The target was CDP-paratose 2-epimerase from Chloroflexota. Its binding site was a largely hydrophobic surface, where a phenylalanine-rich helix lay beside strands and loops.

Target sequence: MTTFSPPIIERLNGNVYQLTTQTIVNRSLEETFEFFARAENLNKITPPWLHFNIVSDTPIRMGVGTTIEYRLKIRGFPMKWVSEIPIWQPPYRFVDQQKSGPYRYWHHEHLLQKHDKDSTQVKDVVTYKVPFSRFTHALFVKRDLKKIFKYRQHSLRELLY

Starting minibinder, 63 residues: DEIEAEIEKIIAMAEELEAAEAAGSDVFENPELAGLSPTQKEYLKVMAIPLRKVLKKRRAARQ

All structures and outcomes described here were computed, not measured. Each step made one or more swaps in the parent sequence, meaning the best design up to that point.

At the start, the binder's first helix rested against target Phe132 and Phe135. Its third helix supplied most of the interface, running from target Gly101 and Pro102 toward Phe77 and Phe140. Below, residues numbered 63 or lower belong to the binder, and higher numbers to the target.

The first step was Leu51Phe, and predicted affinity was neither raised nor lowered. In the third helix, Leu51 had rested on target Thr136 and Phe140. The ring kept both and reached Leu139, but the extra contact brought no clear benefit, and the swap was not kept.

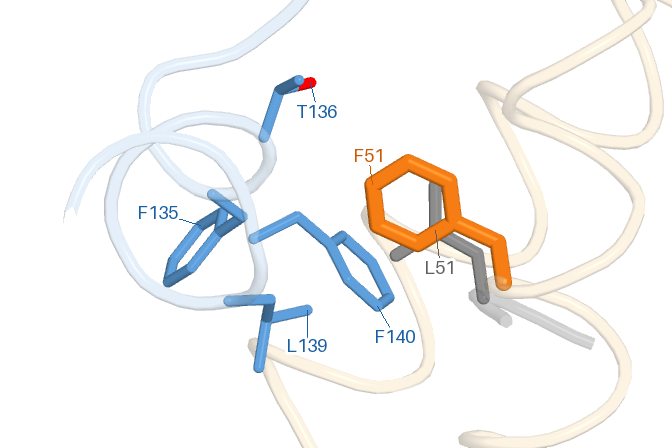
Leu51Phe, with the old side chain gray, the new one orange, and target Phe135, Thr136, Leu139 and Phe140 blue. The close-ups each come from a single predicted structure, whose polar contacts are dashed; the text counts only contacts that most of the models share.

For Pro50Leu, the model expected binding to rise. Proline had touched target Phe140, while leucine also reached Arg75, and binder Val54 settled against Phe140. Proline lacks the backbone amide hydrogen that a helix uses for hydrogen bonding, so leucine may have regularized the third helix as well as covering more surface. Leu50 entered the parent sequence.

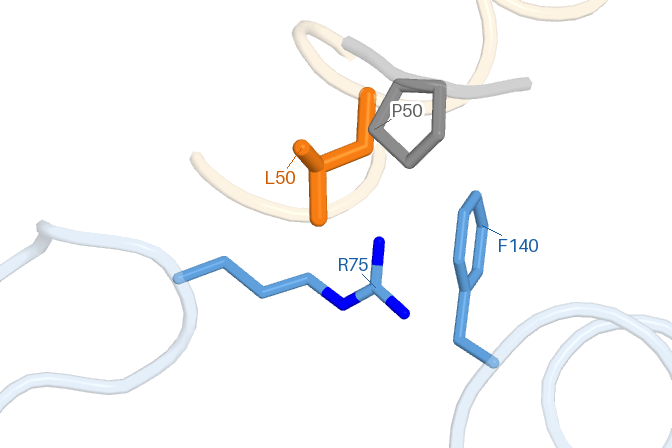
Pro50Leu beside target Arg75 and Phe140.

For the Tyr43Ile variant, predicted affinity declined sharply. Tyr43 had projected from the third helix among target Ile74, Met79, Pro102 and Pro131. With isoleucine, the model could not place the binder reliably, suggesting that a short, branched side chain was a poor substitute for the ring. Tyr43 stayed.

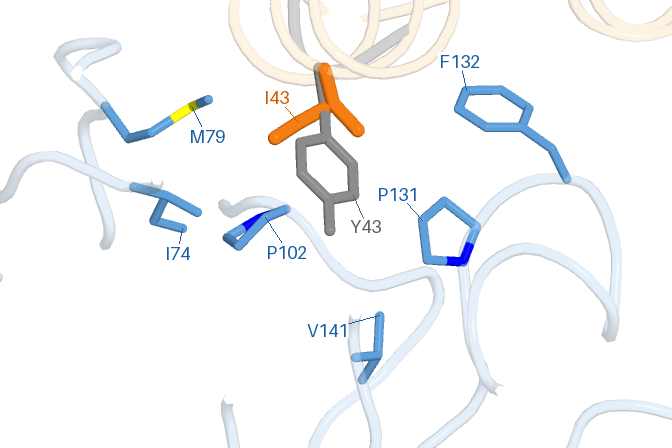
Tyr43Ile among target Ile74, Met79, Pro102 and Pro131.

Leu51Phe was then tried with Leu50 in place, and it raised the predicted affinity. Leu51 had touched only target Phe140 in this parent sequence, whereas the ring spanned Phe135, Leu139 and Phe140. The neighboring swap may have changed how position 51 met this patch, a reminder that a swap's value depends on its background. Phe51 was carried forward.

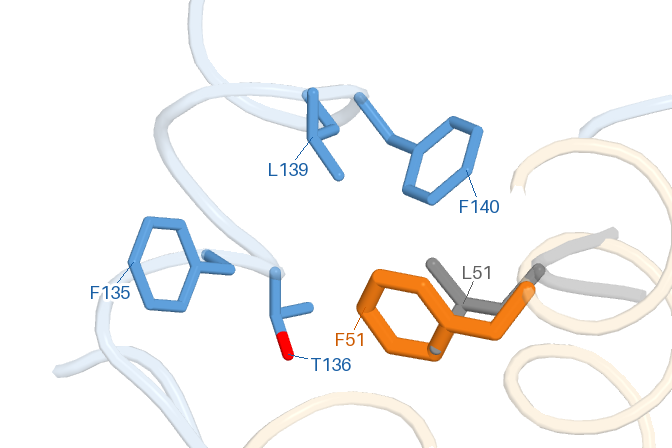
Leu51Phe near target Phe135, Thr136, Leu139 and Phe140.

For Leu36Phe/Tyr43Leu/Val54Ile, binding was expected to fall steeply, and the variant was dropped. Loop residue Leu36 had lain against target Phe132, and Val54 against Phe140. No trustworthy complex emerged after the swaps. Losing Tyr43 was a plausible cause, though the other changes may have contributed.

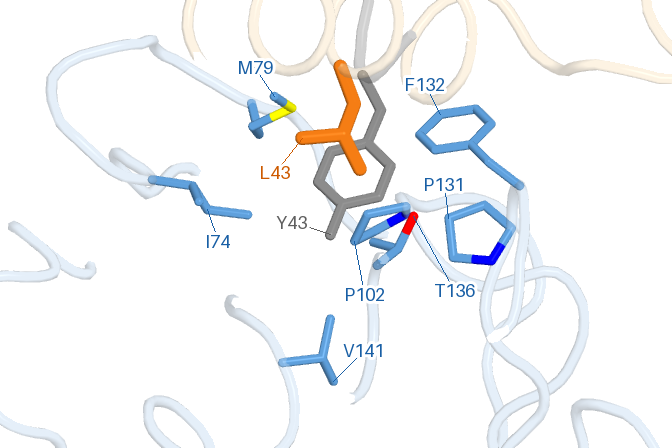
Tyr43Leu among target Ile74, Met79, Pro102, Pro131 and Phe132.

For the Phe51Tyr variant, computed affinity declined. Tyrosine formed hydrogen bonds to target Thr136, including its backbone, and kept Leu139 and Phe140, but left Phe135. A buried hydroxyl must give up its bonds to water, and the new bonds perhaps failed to repay both that cost and the lost packing. Phe51 stayed.

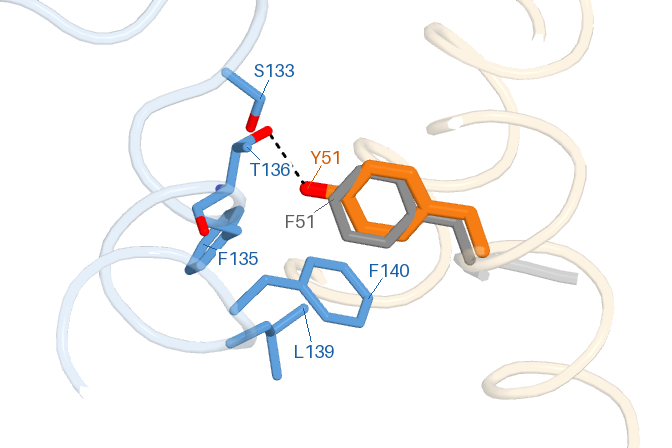
Phe51Tyr beside target Phe135, Thr136, Leu139 and Phe140.

Next came Leu44Met/Ile49Met, which lowered predicted affinity. Both third-helix positions kept their target partners, Phe132 and Phe77 respectively, and binder Glu32 even gained a salt bridge to Arg104. The contacts did not explain the loss, although flexible methionines can be costly to hold still. Neither swap was kept.

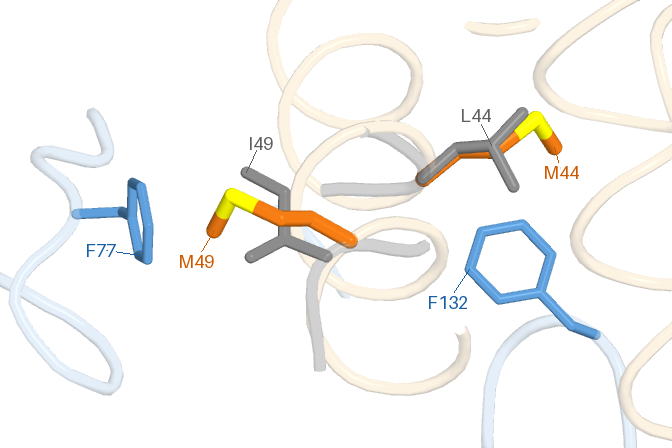
Leu44Met/Ile49Met with target Phe77 and Phe132.

For Glu6Asn/Ile49Arg/Phe51Tyr, the model expected binding to fall a long way. Asn6, in the first helix, still touched target Phe135, and Arg49 still touched Phe77, while Tyr51 again traded Phe135 for hydrogen bonds to Thr136. That swap had been unfavorable alone, and a charge in place of hydrophobic Ile49 may have added to the damage. The set was discarded.

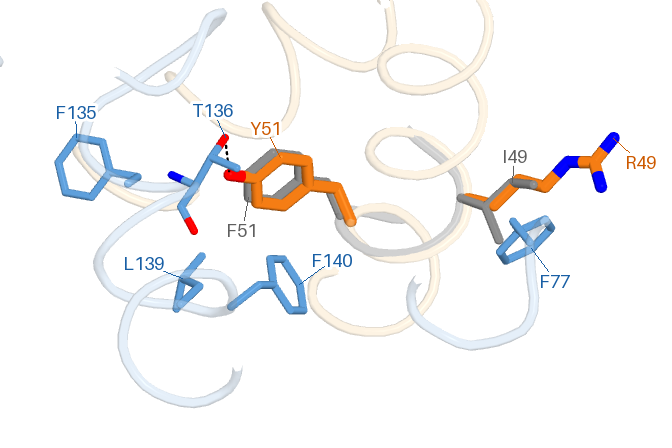
Ile49Arg/Phe51Tyr with target Phe77, Phe135, Thr136, Leu139 and Phe140.

For the Glu2Asp/Leu44Arg variant, modeled affinity declined. The shorter Asp2 lost the salt bridge to target Arg134. Arg44 touched Pro131 and Phe132 but brought its positive charge close to target Arg104, and binder Leu36 and Tyr43 slipped off Phe132. Either swap could have been responsible, and both were left behind.

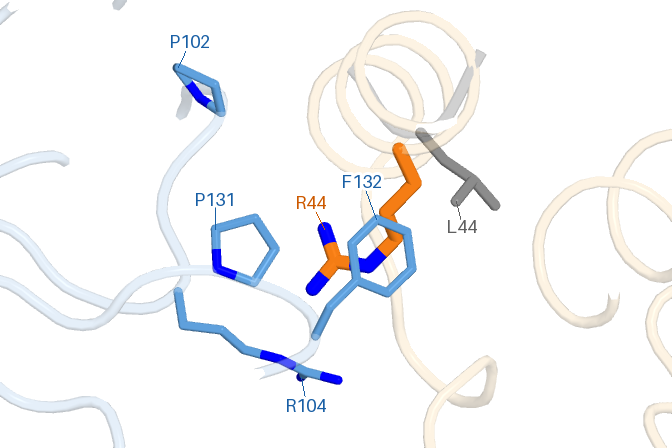
Leu44Arg near target Pro102, Arg104, Pro131 and Phe132.

The following step, Thr39Met/Leu50Tyr, lowered predicted affinity. Early in the third helix, Met39 reached target Met79 and Lys80 but gave up Pro102. Tyr50 kept Phe140, touched Arg75 and hydrogen-bonded to the backbone of Leu139, while binder Phe51 lost Phe135. The larger side chains may have disturbed the existing fit, and the parent sequence stood.

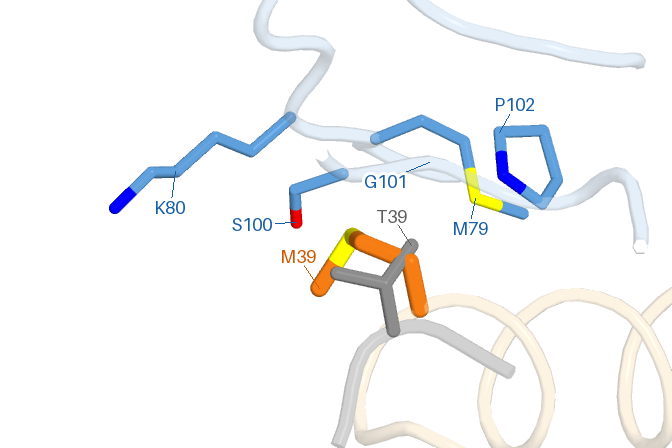
Thr39Met beside target Met79, Lys80, Gly101 and Pro102.

For Leu44Val, binding was expected to fall sharply. Valine still touched target Phe132, but binder Ile10, Tyr43 and Met47 all lost that ring, and only Met13 gained it. Leucine's particular length and shape seemed to organize a cluster around Phe132, and it was retained.

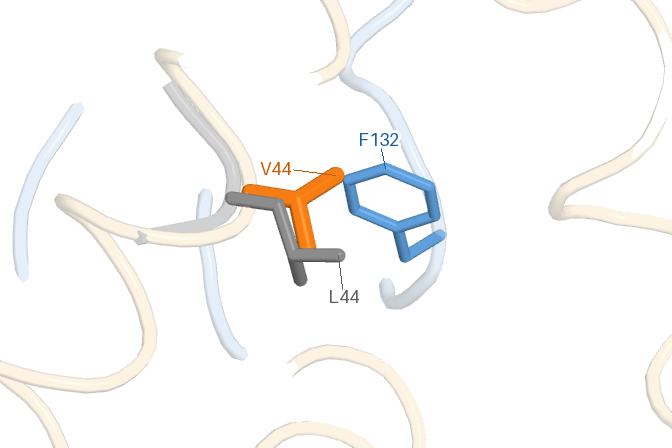
Leu44Val against target Phe132.

For the Thr39Val/Met47Leu variant, predicted affinity improved. Valine, with a methyl in place of threonine's hydroxyl, kept target Gly101 and Pro102 and added Met79. Leu47 touched Phe132 and Thr136 as methionine had, but with a less flexible side chain. This step alone could not divide the credit, and both swaps joined the parent sequence.

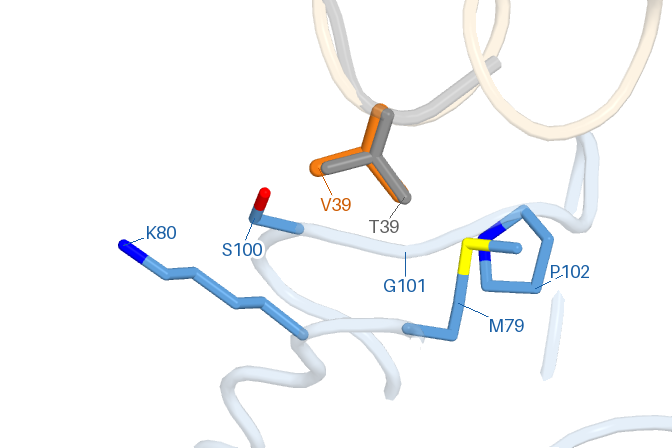
Thr39Val beside target Met79, Gly101 and Pro102.

Phe28Tyr neither raised nor lowered the computed affinity. This binder loop position made no lasting contact with the target either way, so the added hydroxyl presumably had little to act on. Phe28 remained.

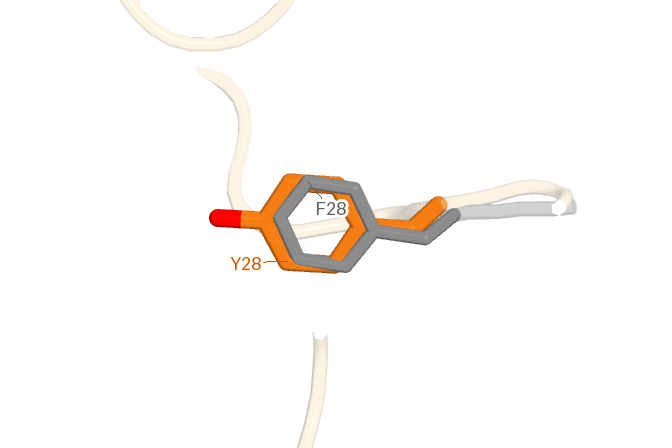
Phe28Tyr, with no target residue near enough to draw.

For Ile3Met/Glu18Ile/Lys57Arg, the model expected binding to rise. In the first helix, the longer Met3 kept target Phe135 and added Leu139, while binder Glu6 gained a hydrogen bond to Ser133 and a salt bridge to Arg134. Positions 18 and 57 had no stable target partners before or after. The contacts pointed toward Met3, but it was never tested alone. All three were carried forward.

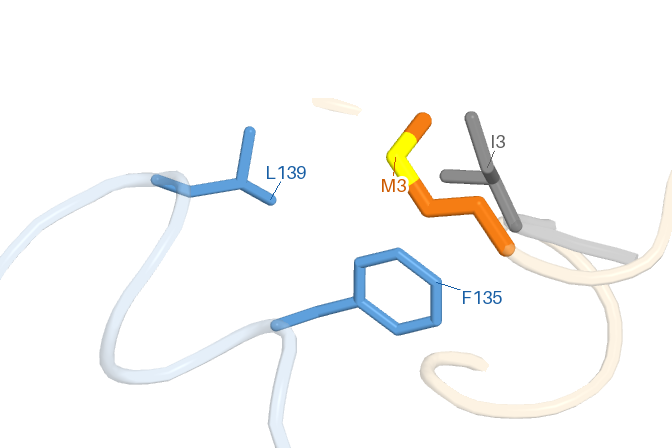
Ile3Met beside target Phe135 and Leu139.

For the Ile7Asn/Leu36Ile variant, predicted affinity declined steeply. Position 7 only grazed the target in either form, and Ile36 still met Phe132. Elsewhere, binder Glu6 lost its bond to Ser133, Tyr43 left Thr136, and Leu47 left Phe140. A polar residue in the first helix or altered branching in the loop may have shifted the binder's own packing. The pair was rejected.

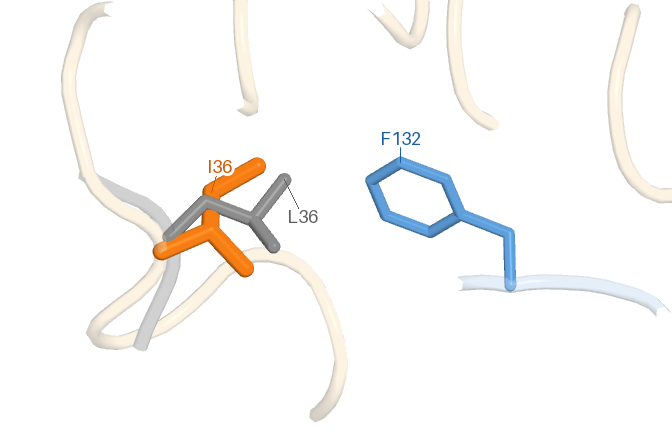
Leu36Ile against target Phe132.

The reversal Val39Thr left predicted affinity about where it was. Threonine kept target Gly101 and Pro102 and lost Met79, so that contact appeared to matter little. By inference, Met47Leu had supplied more of the earlier paired gain. The parent sequence kept Val39.

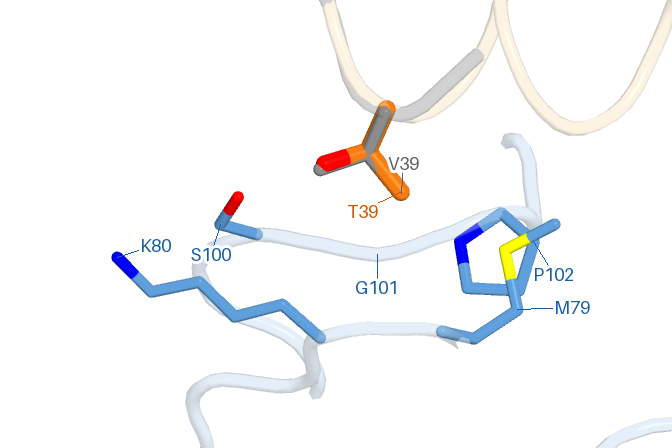
Val39Thr near target Met79, Gly101 and Pro102.

For Glu32Trp/Tyr43Asp, binding was expected to fall greatly. Glu32, in the second helix, had only brushed target Phe132, whereas Tyr43 had filled a largely nonpolar pocket. The variant had no dependable bound arrangement and was dropped. A carboxylate would probably suit that pocket poorly, although the bulky tryptophan could not be excluded as a cause.

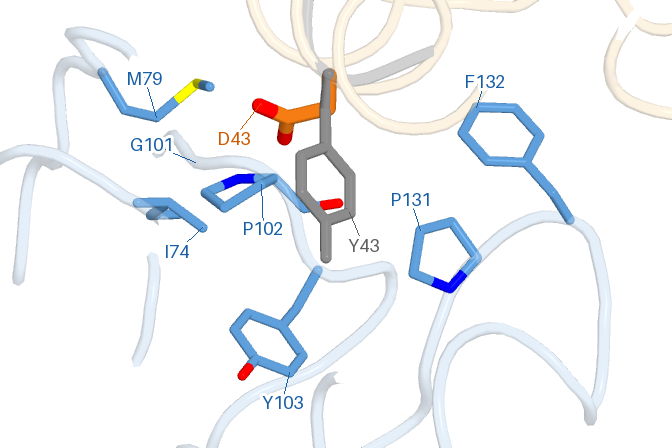
Tyr43Asp, overlaid on the parent sequence's pose, among target Ile74, Met79, Pro102 and Pro131.

For the Glu2Asn/Tyr43Ala/Phe51Tyr variant, computed affinity declined. Asn2 lost the salt bridge to target Arg134, Ala43 reached only Pro102, and Tyr51 again left Phe135. The loss was milder than with the other Tyr43 replacements, so the missing ring alone could not explain those collapses. Perhaps a small side chain was easier to accommodate than an ill-fitting one. None of these swaps was kept.

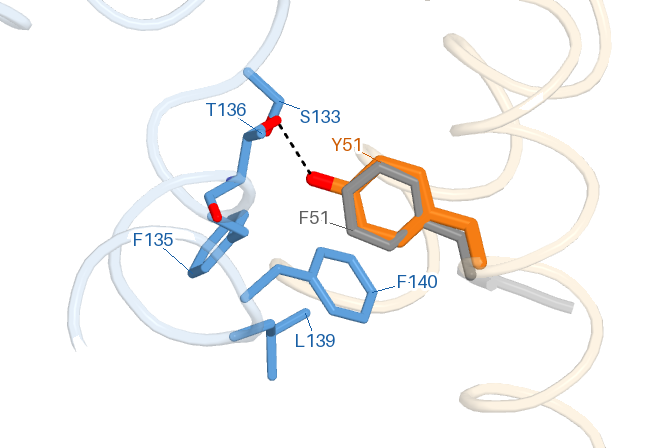
Phe51Tyr near target Ser133, Phe135, Thr136, Leu139 and Phe140.

With Glu4Asp, predicted affinity was neither raised nor lowered. This first-helix position kept its charge and had no persistent target partner. Minor packing shifts elsewhere made no clear difference, and Glu4 stayed.

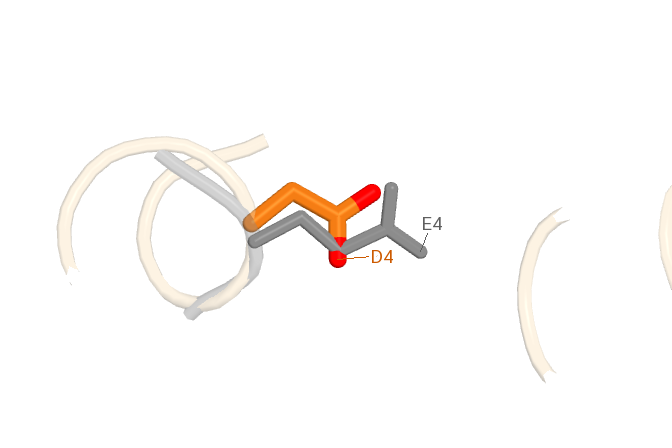
Glu4Asp, with no target residue close enough to show.

The best design combined Ile3Met/Glu18Ile/Thr39Val/Met47Leu/Pro50Leu/Leu51Phe/Lys57Arg. It was predicted to bind far better than the starting design, with a confidently modeled interface.

Final sequence: DEMEAEIEKIIAMAEELIAAEAAGSDVFENPELAGLSPVQKEYLKVLAILFRKVLKRRRAARQ

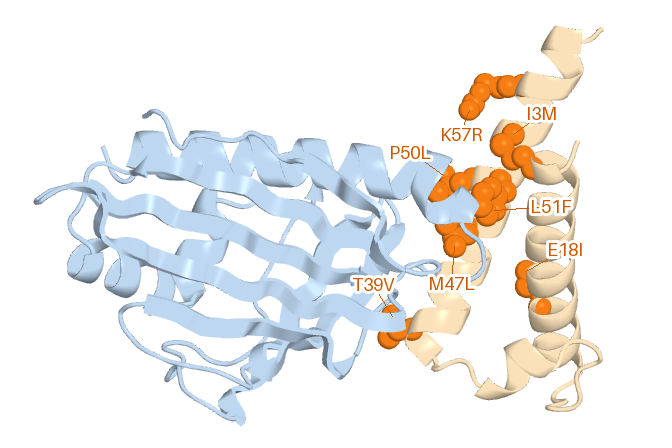
The final complex, with the target pale blue, the binder pale orange, and side chains that differ from the start as orange spheres.

Overall, the predictions favored a binder whose third helix presented a closely fitted hydrophobic face. They preferred tyrosine at position 43, among target Ile74, Met79, Pro102 and Pro131, and leucines at 44 and probably 47, against Phe132. Around target Phe140, they favored leucine at 50 and, once that was present, phenylalanine at 51. Binder Val46 and Ile49 covered target Phe77, and position 39 accepted valine or threonine. In the best model, the first helix added Met3 against target Phe135 and Leu139, with Glu2 and Glu6 pairing with Arg134.

The predictions disfavored replacing Tyr43, shortening Leu44, keeping proline at 50 or adding a hydroxyl at 51. Less certainly, because those swaps came in groups, they also argued against positive charge at 44 or 49 and against disturbing Ile7 and Leu36. On this surface, extra hydrogen bonds were no reliable substitute for well-shaped nonpolar packing.